# Exploring a nanobody interface with a DUF2384 protein

The target is a DUF2384 domain-containing protein from Cytophagales, possibly just one domain of it. Its site spans several helical stretches and a short loop, mixing hydrophobic and charged side chains.

Target sequence: MVLEARKGVPATTAFEVAEAFQLQANELEAIYELSTKTLRNYSQEKKPLSPASSEKTLKIIALYNLGVEVFGEAAAFLRWLDKPAHGLDGEVPLKLLETTGGIDLVTEELQRIAHGDLS

Starting nanobody: QVQLVESGGGLVQAGGSLRLACIASGRTDSIAYMAWFRQAPGKEREFVAAISWFKGSTYYGESVKGRFTISRDNAKNTVYLQMNRLKPEDTAVYFCAAQESFSRRLLYRGNPAFWGQGTQVTVSS

The two are predicted to dock like this:
């Protein structure tokens, strides 16, 4: 994982994230701070994402896998992402994915939900 | 604001081929998928084929798989539908569509945000 972040994650991976999370184009653009046109150009030129965007992508992928595990299915997880969450002070978790700090907050909330289910 | 203009429809004998084109203009930078749908008289609009504008991956309805090929020309913002081994059952108005959402589920349900006017394809026996 660390070596792959240093090499750069392929730009096509951003579109895989978009499909998995069923994003609108503007949501994808907000997460990566790049237009979809720029992301397409990176993909066509086989240009990797920046190291920072690569690490964000890897964290988002891990978050997705955790969310599906916690909620049992992707549809349930995506519905939770799209609505204000009480454990996140009423923030919409999908909106928090725009920053690394927000990704960490959502991950921590998913971990709390998972541990509460075990308790 | 995406405008879609179809062309290439017409009358063809069964077993023949047609190639449809759809030119997209306007705010095309946010397109996630381009697609073709069709609607025969008295039937609901049916998904035919789609292409990912970002990866080039292609997806086909079961009734056309193996006979139809969707492709794109990125430089011209144009998508094509090559229709081979046409059957009378392929007779329909064919619509080009564009979707900004990355949800293929919404796409298959016929909910793209932008539609062309349609082009008639008639396949005679």
């Amino acid at each position: 994982m660390v070596l792959e972040a240093r090499k750069g994650v392929p730009a096509t991976t951003a579109f895989e994230v978009a499909e998995a999370f069923q994003l609108q184009a503007n949501e994808l653009e907000a997460i990566y701070e790049l237009s979809t046109k720029t992301l397409r150009n990176y993909s066509q030129e086989k240009k990797p994402l920046s190291p920072a965007s690569s690490e964000k992508t890897l964290k988002i992928i891990a978050l997705y896998n955790l969310g599906v595990e916690v909620f049992g299915e992707a549809a349930a997880f995506l519905r939770w992402l799209d609505k204000p969450a009480h454990g996140l002070d009423g923030e919409v978790p999908l909106k928090l994915l725009e920053t690394t700090g927000g990704i960490d907050l959502v991950t921590e909330e998913l971990q709390r939900i998972a541990h509460g289910d075990l308790s | 604001q995406v405008q879609l203009v179809e062309s290439g429809g017409g009358l063809v004998q069964a077993g023949g081929s047609l190639r449809l084109a759809c030119i997209a203009s306007g705010r095309t930078d946010s397109i996630a998928y381009m697609a073709w749908f069709r609607q025969a008289p008295g039937k609901e609009r049916e998904f035919v084929a789609a292409i990912s504008w970002f990866k080039g991956s292609t997806y086909y309805g079961e009734s056309v798989k193996g006979r139809f090929t969707i492709s794109r020309d990125n430089a011209k913002n144009t998508v094509y539908l090559q229709m081979n081994r046409l059957k009378p059952e392929d007779t329909a108005v064919y619509f080009c569509a564009a979707q900004e959402s990355f949800s293929r589920r919404l796409l298959y349900r016929g909910n793209p945000a932008f539609w062309g006017q349609g082009t008639q394809v008639t396949v005679s026996s």

Residues are numbered sequentially along each chain, without an antibody scheme. All structures and binding effects here are computed and await experimental testing.

The binder uses all three recognition loops, CDR1 to CDR3. Each variant is compared with the parent sequence, the best design so far, which stays unchanged unless stated.

## Lysine 55 to arginine

Q: What does a different positive side chain do in CDR2?

A: It is predicted to be harmless but no better, so lysine stays. Arginine keeps the salt bridge to target Glu19 and adds packing against Glu16 and Glu19. New hydrogen bonds to target Gln22 may offset contacts lost at Thr36, Lys37 and Arg40.

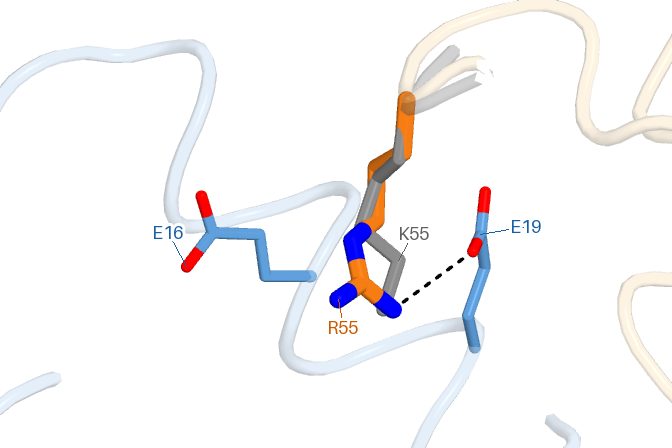
Lysine 55 (old, gray) is overlaid on the pose with arginine (new, orange), beside target Glu16 and Glu19 (blue). In every panel, a dashed line is a polar contact in that particular model; a bond that most other predictions lack is treated as absent in the text.

## Threonine 28 to glutamine, aspartate 29 to tryptophan, tyrosine 33 to histidine

Q: How does this reshaped CDR1 fare?

A: The variant is predicted to be very harmful, with no reliable binding geometry. In the parent sequence, Thr28 grazes target Arg40, Asp29 contacts target Thr36 and Lys37, and Tyr33 hydrogen-bonds to target Glu19. Any of the replacements could be responsible.

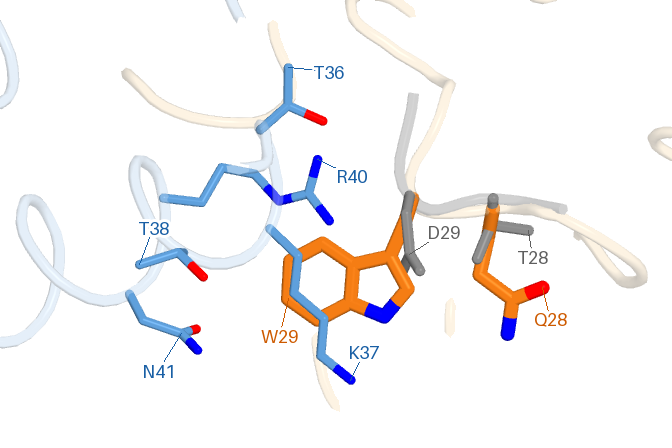
Binder replacements Gln28 and Trp29 are overlaid on the earlier pose near target Thr36, Lys37 and Arg40.

## Tyrosine 33 to aspartate

Q: What if this CDR1 ring becomes a small acid?

A: A strongly harmful effect is predicted, and the binder cannot be placed with confidence. Tyrosine donates a hydrogen bond to target Glu19, whereas the shorter, negative aspartate would probably repel it.

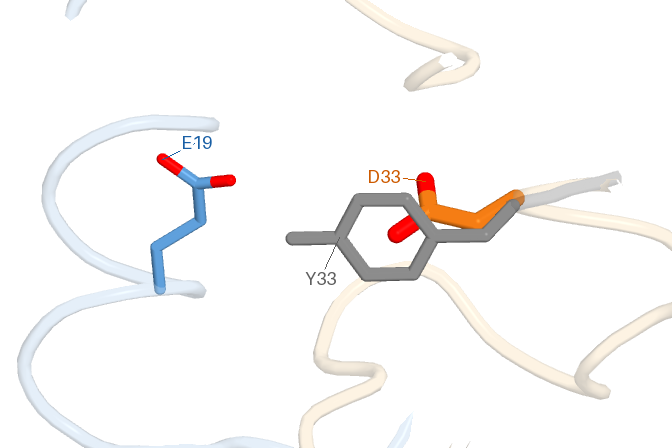
Binder replacement Asp33 is overlaid on the earlier pose with target Glu19.

## Arginine 105 to threonine

Q: Does a smaller, neutral residue matter here in CDR3?

A: It is predicted to be helpful and joins the parent sequence. Arginine has no lasting target contact, and threonine only brushes target Gln22, so the contacts do not explain the gain.

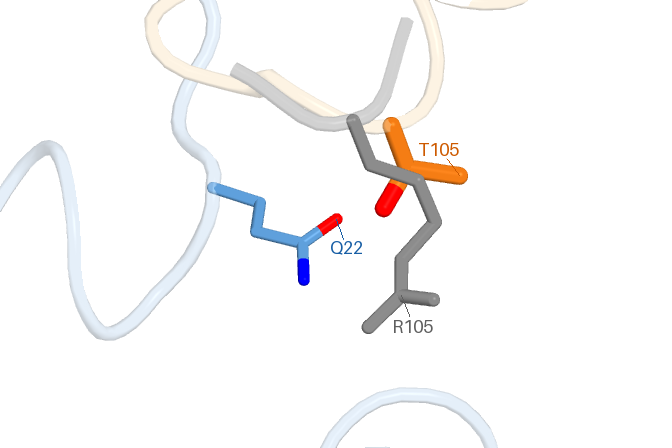
Arginine 105 to threonine is shown with target Gln22.

## Phenylalanine 54 to aspartate

Q: What follows from trading a CDR2 ring for a negative charge?

A: The trade is predicted to be harmful. Phenylalanine lies against target Phe15 and Glu19, while aspartate keeps the Phe15 contact and forms a salt bridge with target Arg40. However, binder Tyr33 and Lys55 lose their bonds to Glu19, which may outweigh the gains in this background.

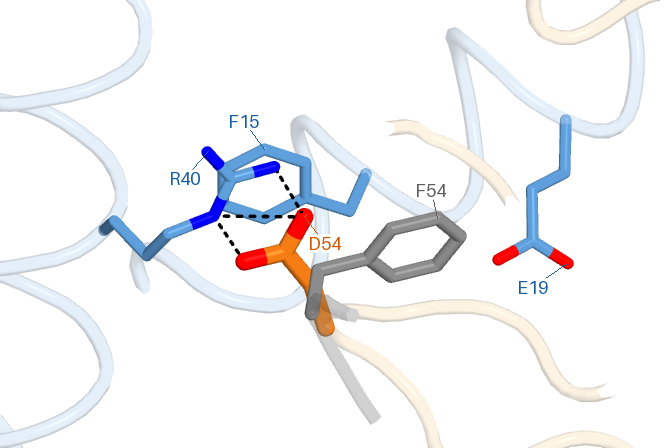
Phenylalanine 54 to aspartate appears among target Phe15, Glu19 and Arg40.

## Tyrosine 33 to methionine, serine 101 to glycine, arginine 104 to lysine

Q: How do these CDR1 and CDR3 replacements combine?

A: They are predicted to be severely harmful, leaving the binder's position uncertain. Tyr33 and Arg104 originally engage target Glu19, and Ser101 hydrogen-bonds to target Gln24. Lysine preserves the charge, but losing two hydroxyls could weaken this network.

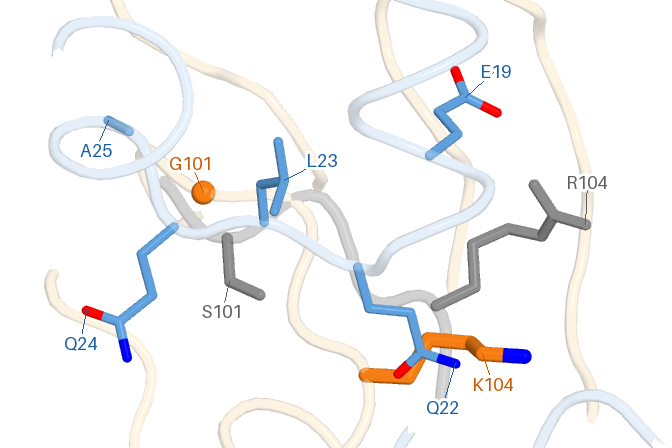
Binder replacements Gly101 and Lys104 appear with target Glu19, Gln22 and Gln24.

## Tryptophan 53 to glutamate, lysine 55 to isoleucine, arginine 104 to tyrosine

Q: What happens when CDR2 and CDR3 become less positive?

A: This combination is predicted to be very harmful, and no dependable complex emerges. Trp53 only skims target Arg40, but Lys55 and Arg104 both form salt bridges with target Glu19. Removing both is a plausible cause.

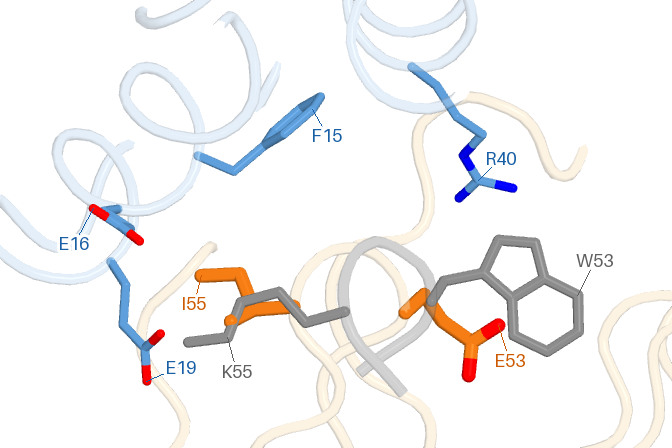
Binder replacements Glu53 and Ile55 are drawn with target Phe15, Glu16, Glu19 and Arg40.

## Phenylalanine 102 to methionine

Q: How does a flexible hydrophobic chain compare with this CDR3 ring?

A: Methionine is predicted to be highly harmful, with no convincing placement of the binder. Phe102 nestles among target Phe15, Ala18, Glu19, Leu23 and Leu28, and its backbone hydrogen-bonds to that of Leu23. This pocket apparently needs a ring's shape as well as hydrophobicity.

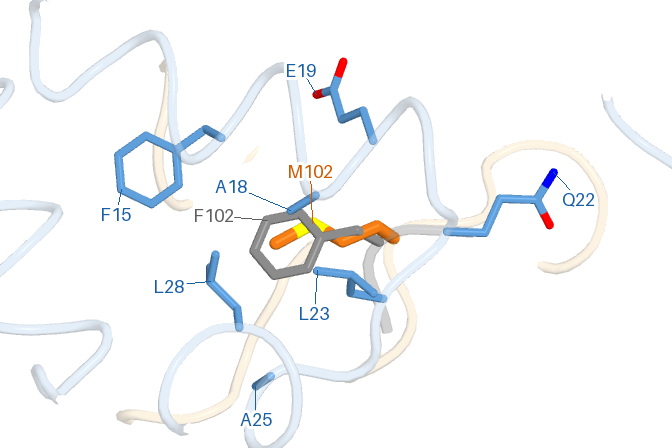
Phenylalanine 102 to methionine is shown with target Phe15, Ala18, Leu23 and Leu28.

## Aspartate 29 to lysine, phenylalanine 54 to tyrosine, phenylalanine 102 to lysine

Q: What comes of one replacement in each loop?

A: Great harm is predicted, and the complex is left undefined. Beforehand, Asp29 meets target Thr36 and Lys37, and both phenylalanines touch target Phe15. Putting a charge in the pocket around binder position 102 is a likely culprit, though it is not tested alone.

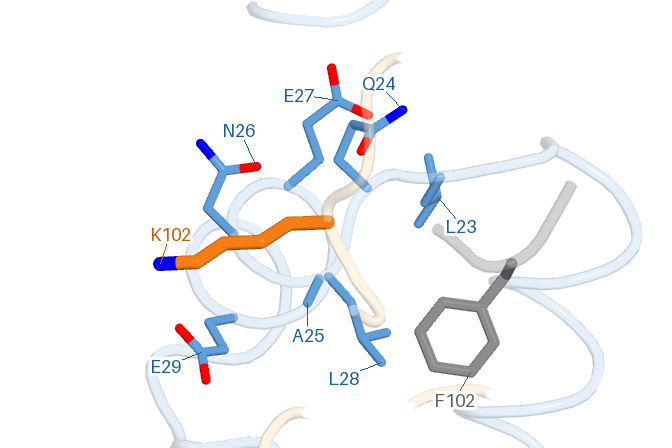
Binder replacement Lys102 is overlaid on the earlier pose beside target Leu23 through Glu29.

## Tryptophan 53 to tyrosine, phenylalanine 54 to methionine, serine 101 to tryptophan

Q: What if bulk shifts from CDR2 to CDR3?

A: The shift is predicted to be very harmful, yielding no trustworthy arrangement. It alters residues that graze target Arg40, rest on Phe15 and Glu19, and hydrogen-bond to Gln24, respectively. Crowding or lost packing could each contribute.

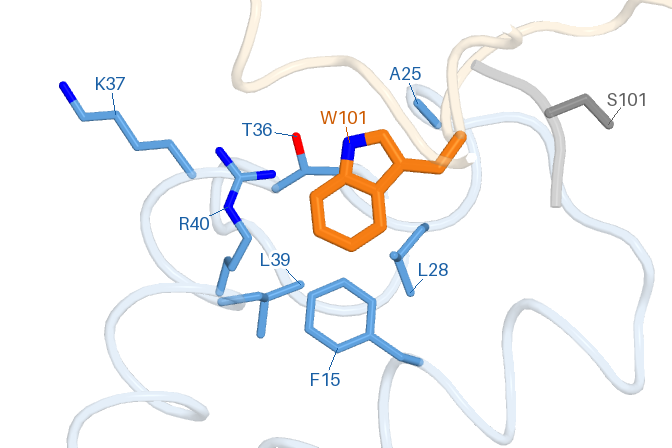
Binder replacement Trp101 is overlaid on the earlier pose with target Phe15, Leu28 and Thr36.

## Glutamate 100 to aspartate, serine 103 to tryptophan, leucine 106 to valine

Q: How does CDR3 respond to two shorter side chains and one larger?

A: The predicted effect is strongly harmful, with no settled binding mode. Glu100 and Leu106 make only glancing contacts near target Gln24, while Ser103 hydrogen-bonds to target Gln22. Tryptophan may not fit in that serine's place.

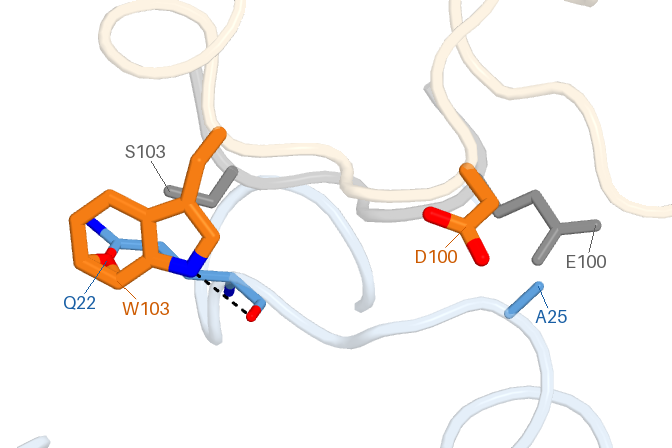
Binder replacements Asp100 and Trp103 appear with target Gln22 and Ala25.

## Isoleucine 31 to aspartate, phenylalanine 54 to leucine, serine 101 to arginine

Q: What do new charges in CDR1 and CDR3 do alongside a CDR2 leucine?

A: Together they are predicted to be harmful. Position 31 stays out of contact, Leu54 still touches target Phe15, and Arg101 exchanges serine's hydrogen bond to target Gln24 for bonds to Gln22 and Glu27. The cost may lie elsewhere: binder Lys55 loses its bridge to target Glu19, and binder Phe102 loses touch with Phe15.

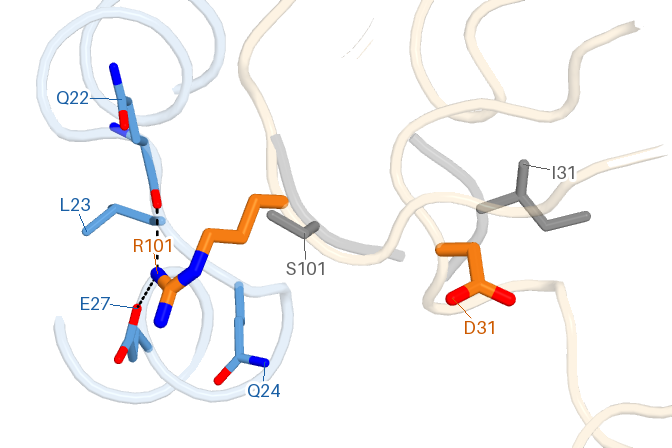
Binder replacements Asp31 and Arg101 are drawn with target Gln22, Gln24 and Glu27.

## Serine 52 to asparagine, phenylalanine 54 to aspartate, phenylalanine 102 to tyrosine

Q: How do these polar groups in CDR2 and CDR3 fare?

A: The set is predicted to be helpful and is carried forward. Unlike serine, Asn52 hydrogen-bonds to target Glu19, as binder Tyr59 now does too. Asp54 pairs with target Arg40, and Tyr102 keeps a ring in the pocket. Since Asp54 alone is unfavorable, the extra support for Glu19 may be what makes it workable.

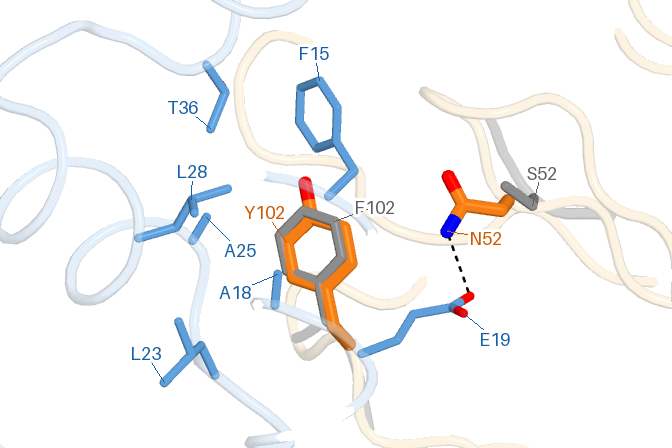
Binder replacements Asn52 and Tyr102 appear with target Phe15, Ala18, Glu19 and Leu28.

## Serine 30 to asparagine

Q: What does a longer polar side chain do in CDR1?

A: It is predicted to be harmful. Serine hardly reaches target Ala25 and Thr36, whereas asparagine rests against the first and hydrogen-bonds to the second. These added contacts leave the decline unexplained.

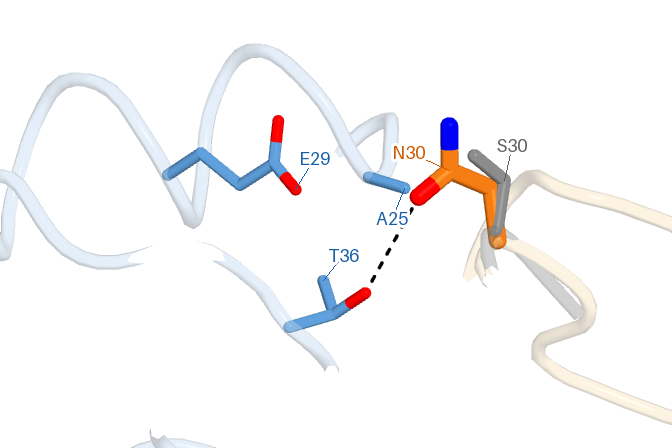
Serine 30 to asparagine is shown with target Ala25, Glu29 and Thr36.

## Serine 30 to aspartate, aspartate 54 to serine, serine 101 to phenylalanine

Q: What if an acid moves from CDR2 to CDR1 while CDR3 gains a ring?

A: This variant is predicted to be very harmful and has no reliable placement. Asp54 can no longer pair with target Arg40, and charge and bulk replace serines lying lightly against target Ala25 and Gln24. Their separate effects are unknown.

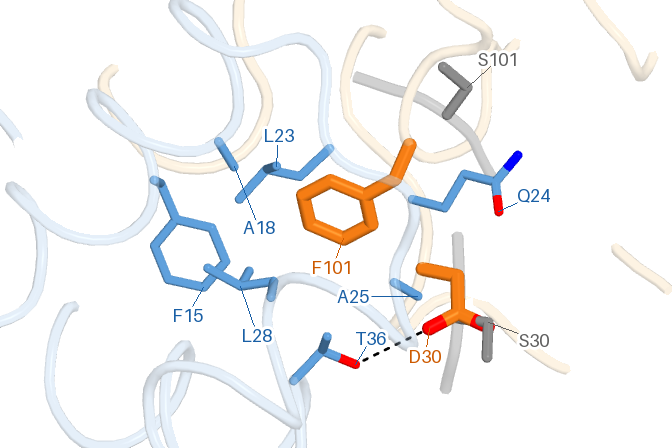
Binder replacements Asp30 and Phe101 appear with target Gln24, Ala25 and Thr36.

## Aspartate 54 to phenylalanine, tyrosine 102 to phenylalanine, leucine 107 to alanine

Q: What happens when both phenylalanines return and a CDR3 side chain shrinks?

A: The result is predicted to be strongly harmful. Phe102 still occupies the pocket, and position 107 remains out of contact. Target Arg40, however, loses its salt bridge and its contacts with binder Asp29, Ile31 and Trp53, which may account for the drop.

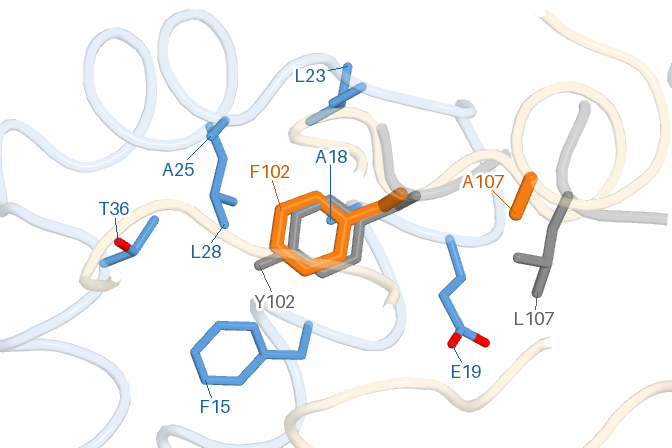
Binder replacements Phe102 and Ala107 are drawn with target Phe15, Ala18, Ala25 and Leu28.

## Serine 30 to asparagine, lysine 55 to leucine, serine 57 to aspartate

Q: How does the CDR1 asparagine behave with a more negative CDR2?

A: The combination is predicted to be helpful, and all three enter the parent sequence. Asn30 again contacts target Ala25 and Thr36. Leu55 retains lysine's packing against target Phe15 and Glu16 but gives up the Glu19 salt bridge, and position 57 has no steady partner before or after. The contacts offer no clear reason for the gain.

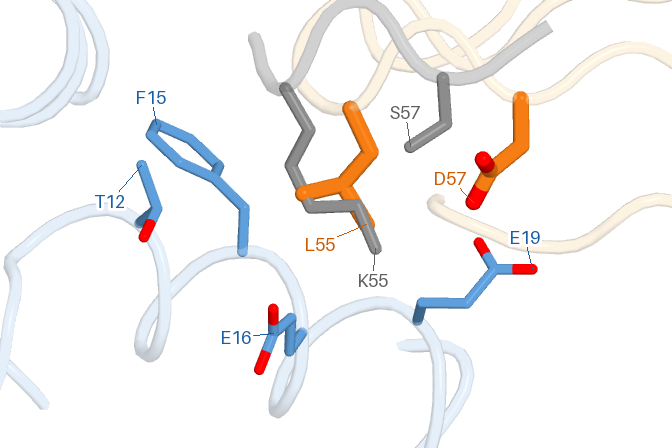
Binder replacements Leu55 and Asp57 appear with target Thr12, Phe15, Glu16 and Glu19.

## Aspartate 57 to serine, glutamate 100 to glutamine, leucine 107 to valine

Q: What follows from removing two acids and shortening a leucine across CDR2 and CDR3?

A: A very harmful effect is predicted. Positions 57 and 107 stay out of contact, while Gln100 lacks glutamate's backbone hydrogen bond to target Ala25. Altered loop shape or overall charge might be responsible.

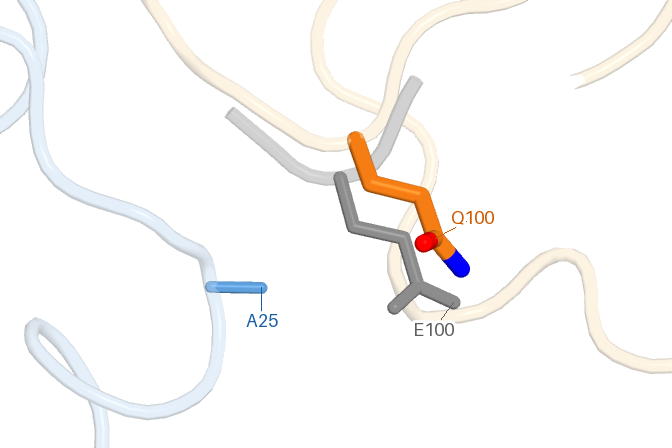
Glutamate 100 to glutamine is shown with target Ala25.

## The resulting design and what the target wants

The best design carries Asn30, Asn52, Asp54, Leu55, Asp57, Tyr102 and Thr105. It is predicted to be far better than the start, with a confidently modelled interface.

Final sequence: QVQLVESGGGLVQAGGSLRLACIASGRTDNIAYMAWFRQAPGKEREFVAAINWDLGDTYYGESVKGRFTISRDNAKNTVYLQMNRLKPEDTAVYFCAAQESYSRTLLYRGNPAFWGQGTQVTVSS

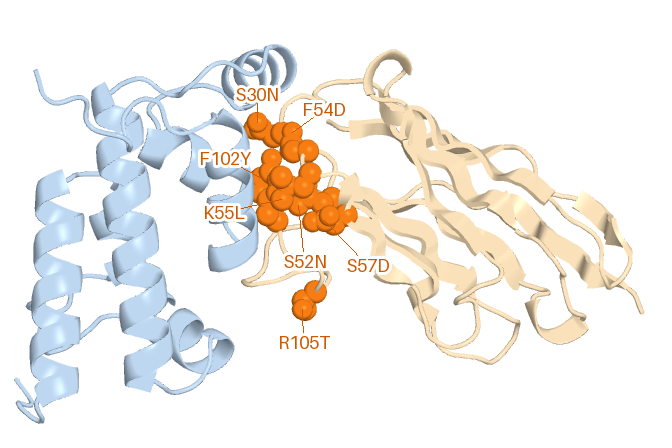
The final complex shows the target in pale blue, the binder in pale orange and the changed side chains as orange spheres.

The predictions favor an aromatic ring at binder position 102, set against target Phe15, Ala18 and Leu28. They also favor surrounding target Glu19 with hydrogen-bond donors and a positive charge, supplied here by binder Tyr33, Asn52 and Arg104.

Target Arg40 is met by the CDR1 backbone and an acid at binder position 54, while the hydrophobic Leu55 next door covers target Phe15. Binder Asp54 and Asn30 are favored only alongside other replacements. In CDR3, the small, polar Ser103 bonds to target Gln22, and the backbones of Glu100 and Tyr102 hold target Ala25 and Leu23.

The predictions argue against an acid at binder position 33 or a nonaromatic residue at 102. With less certainty, because the replacements come in groups, they also disfavor bulk at 101 or 103 and removing both positive partners of target Glu19.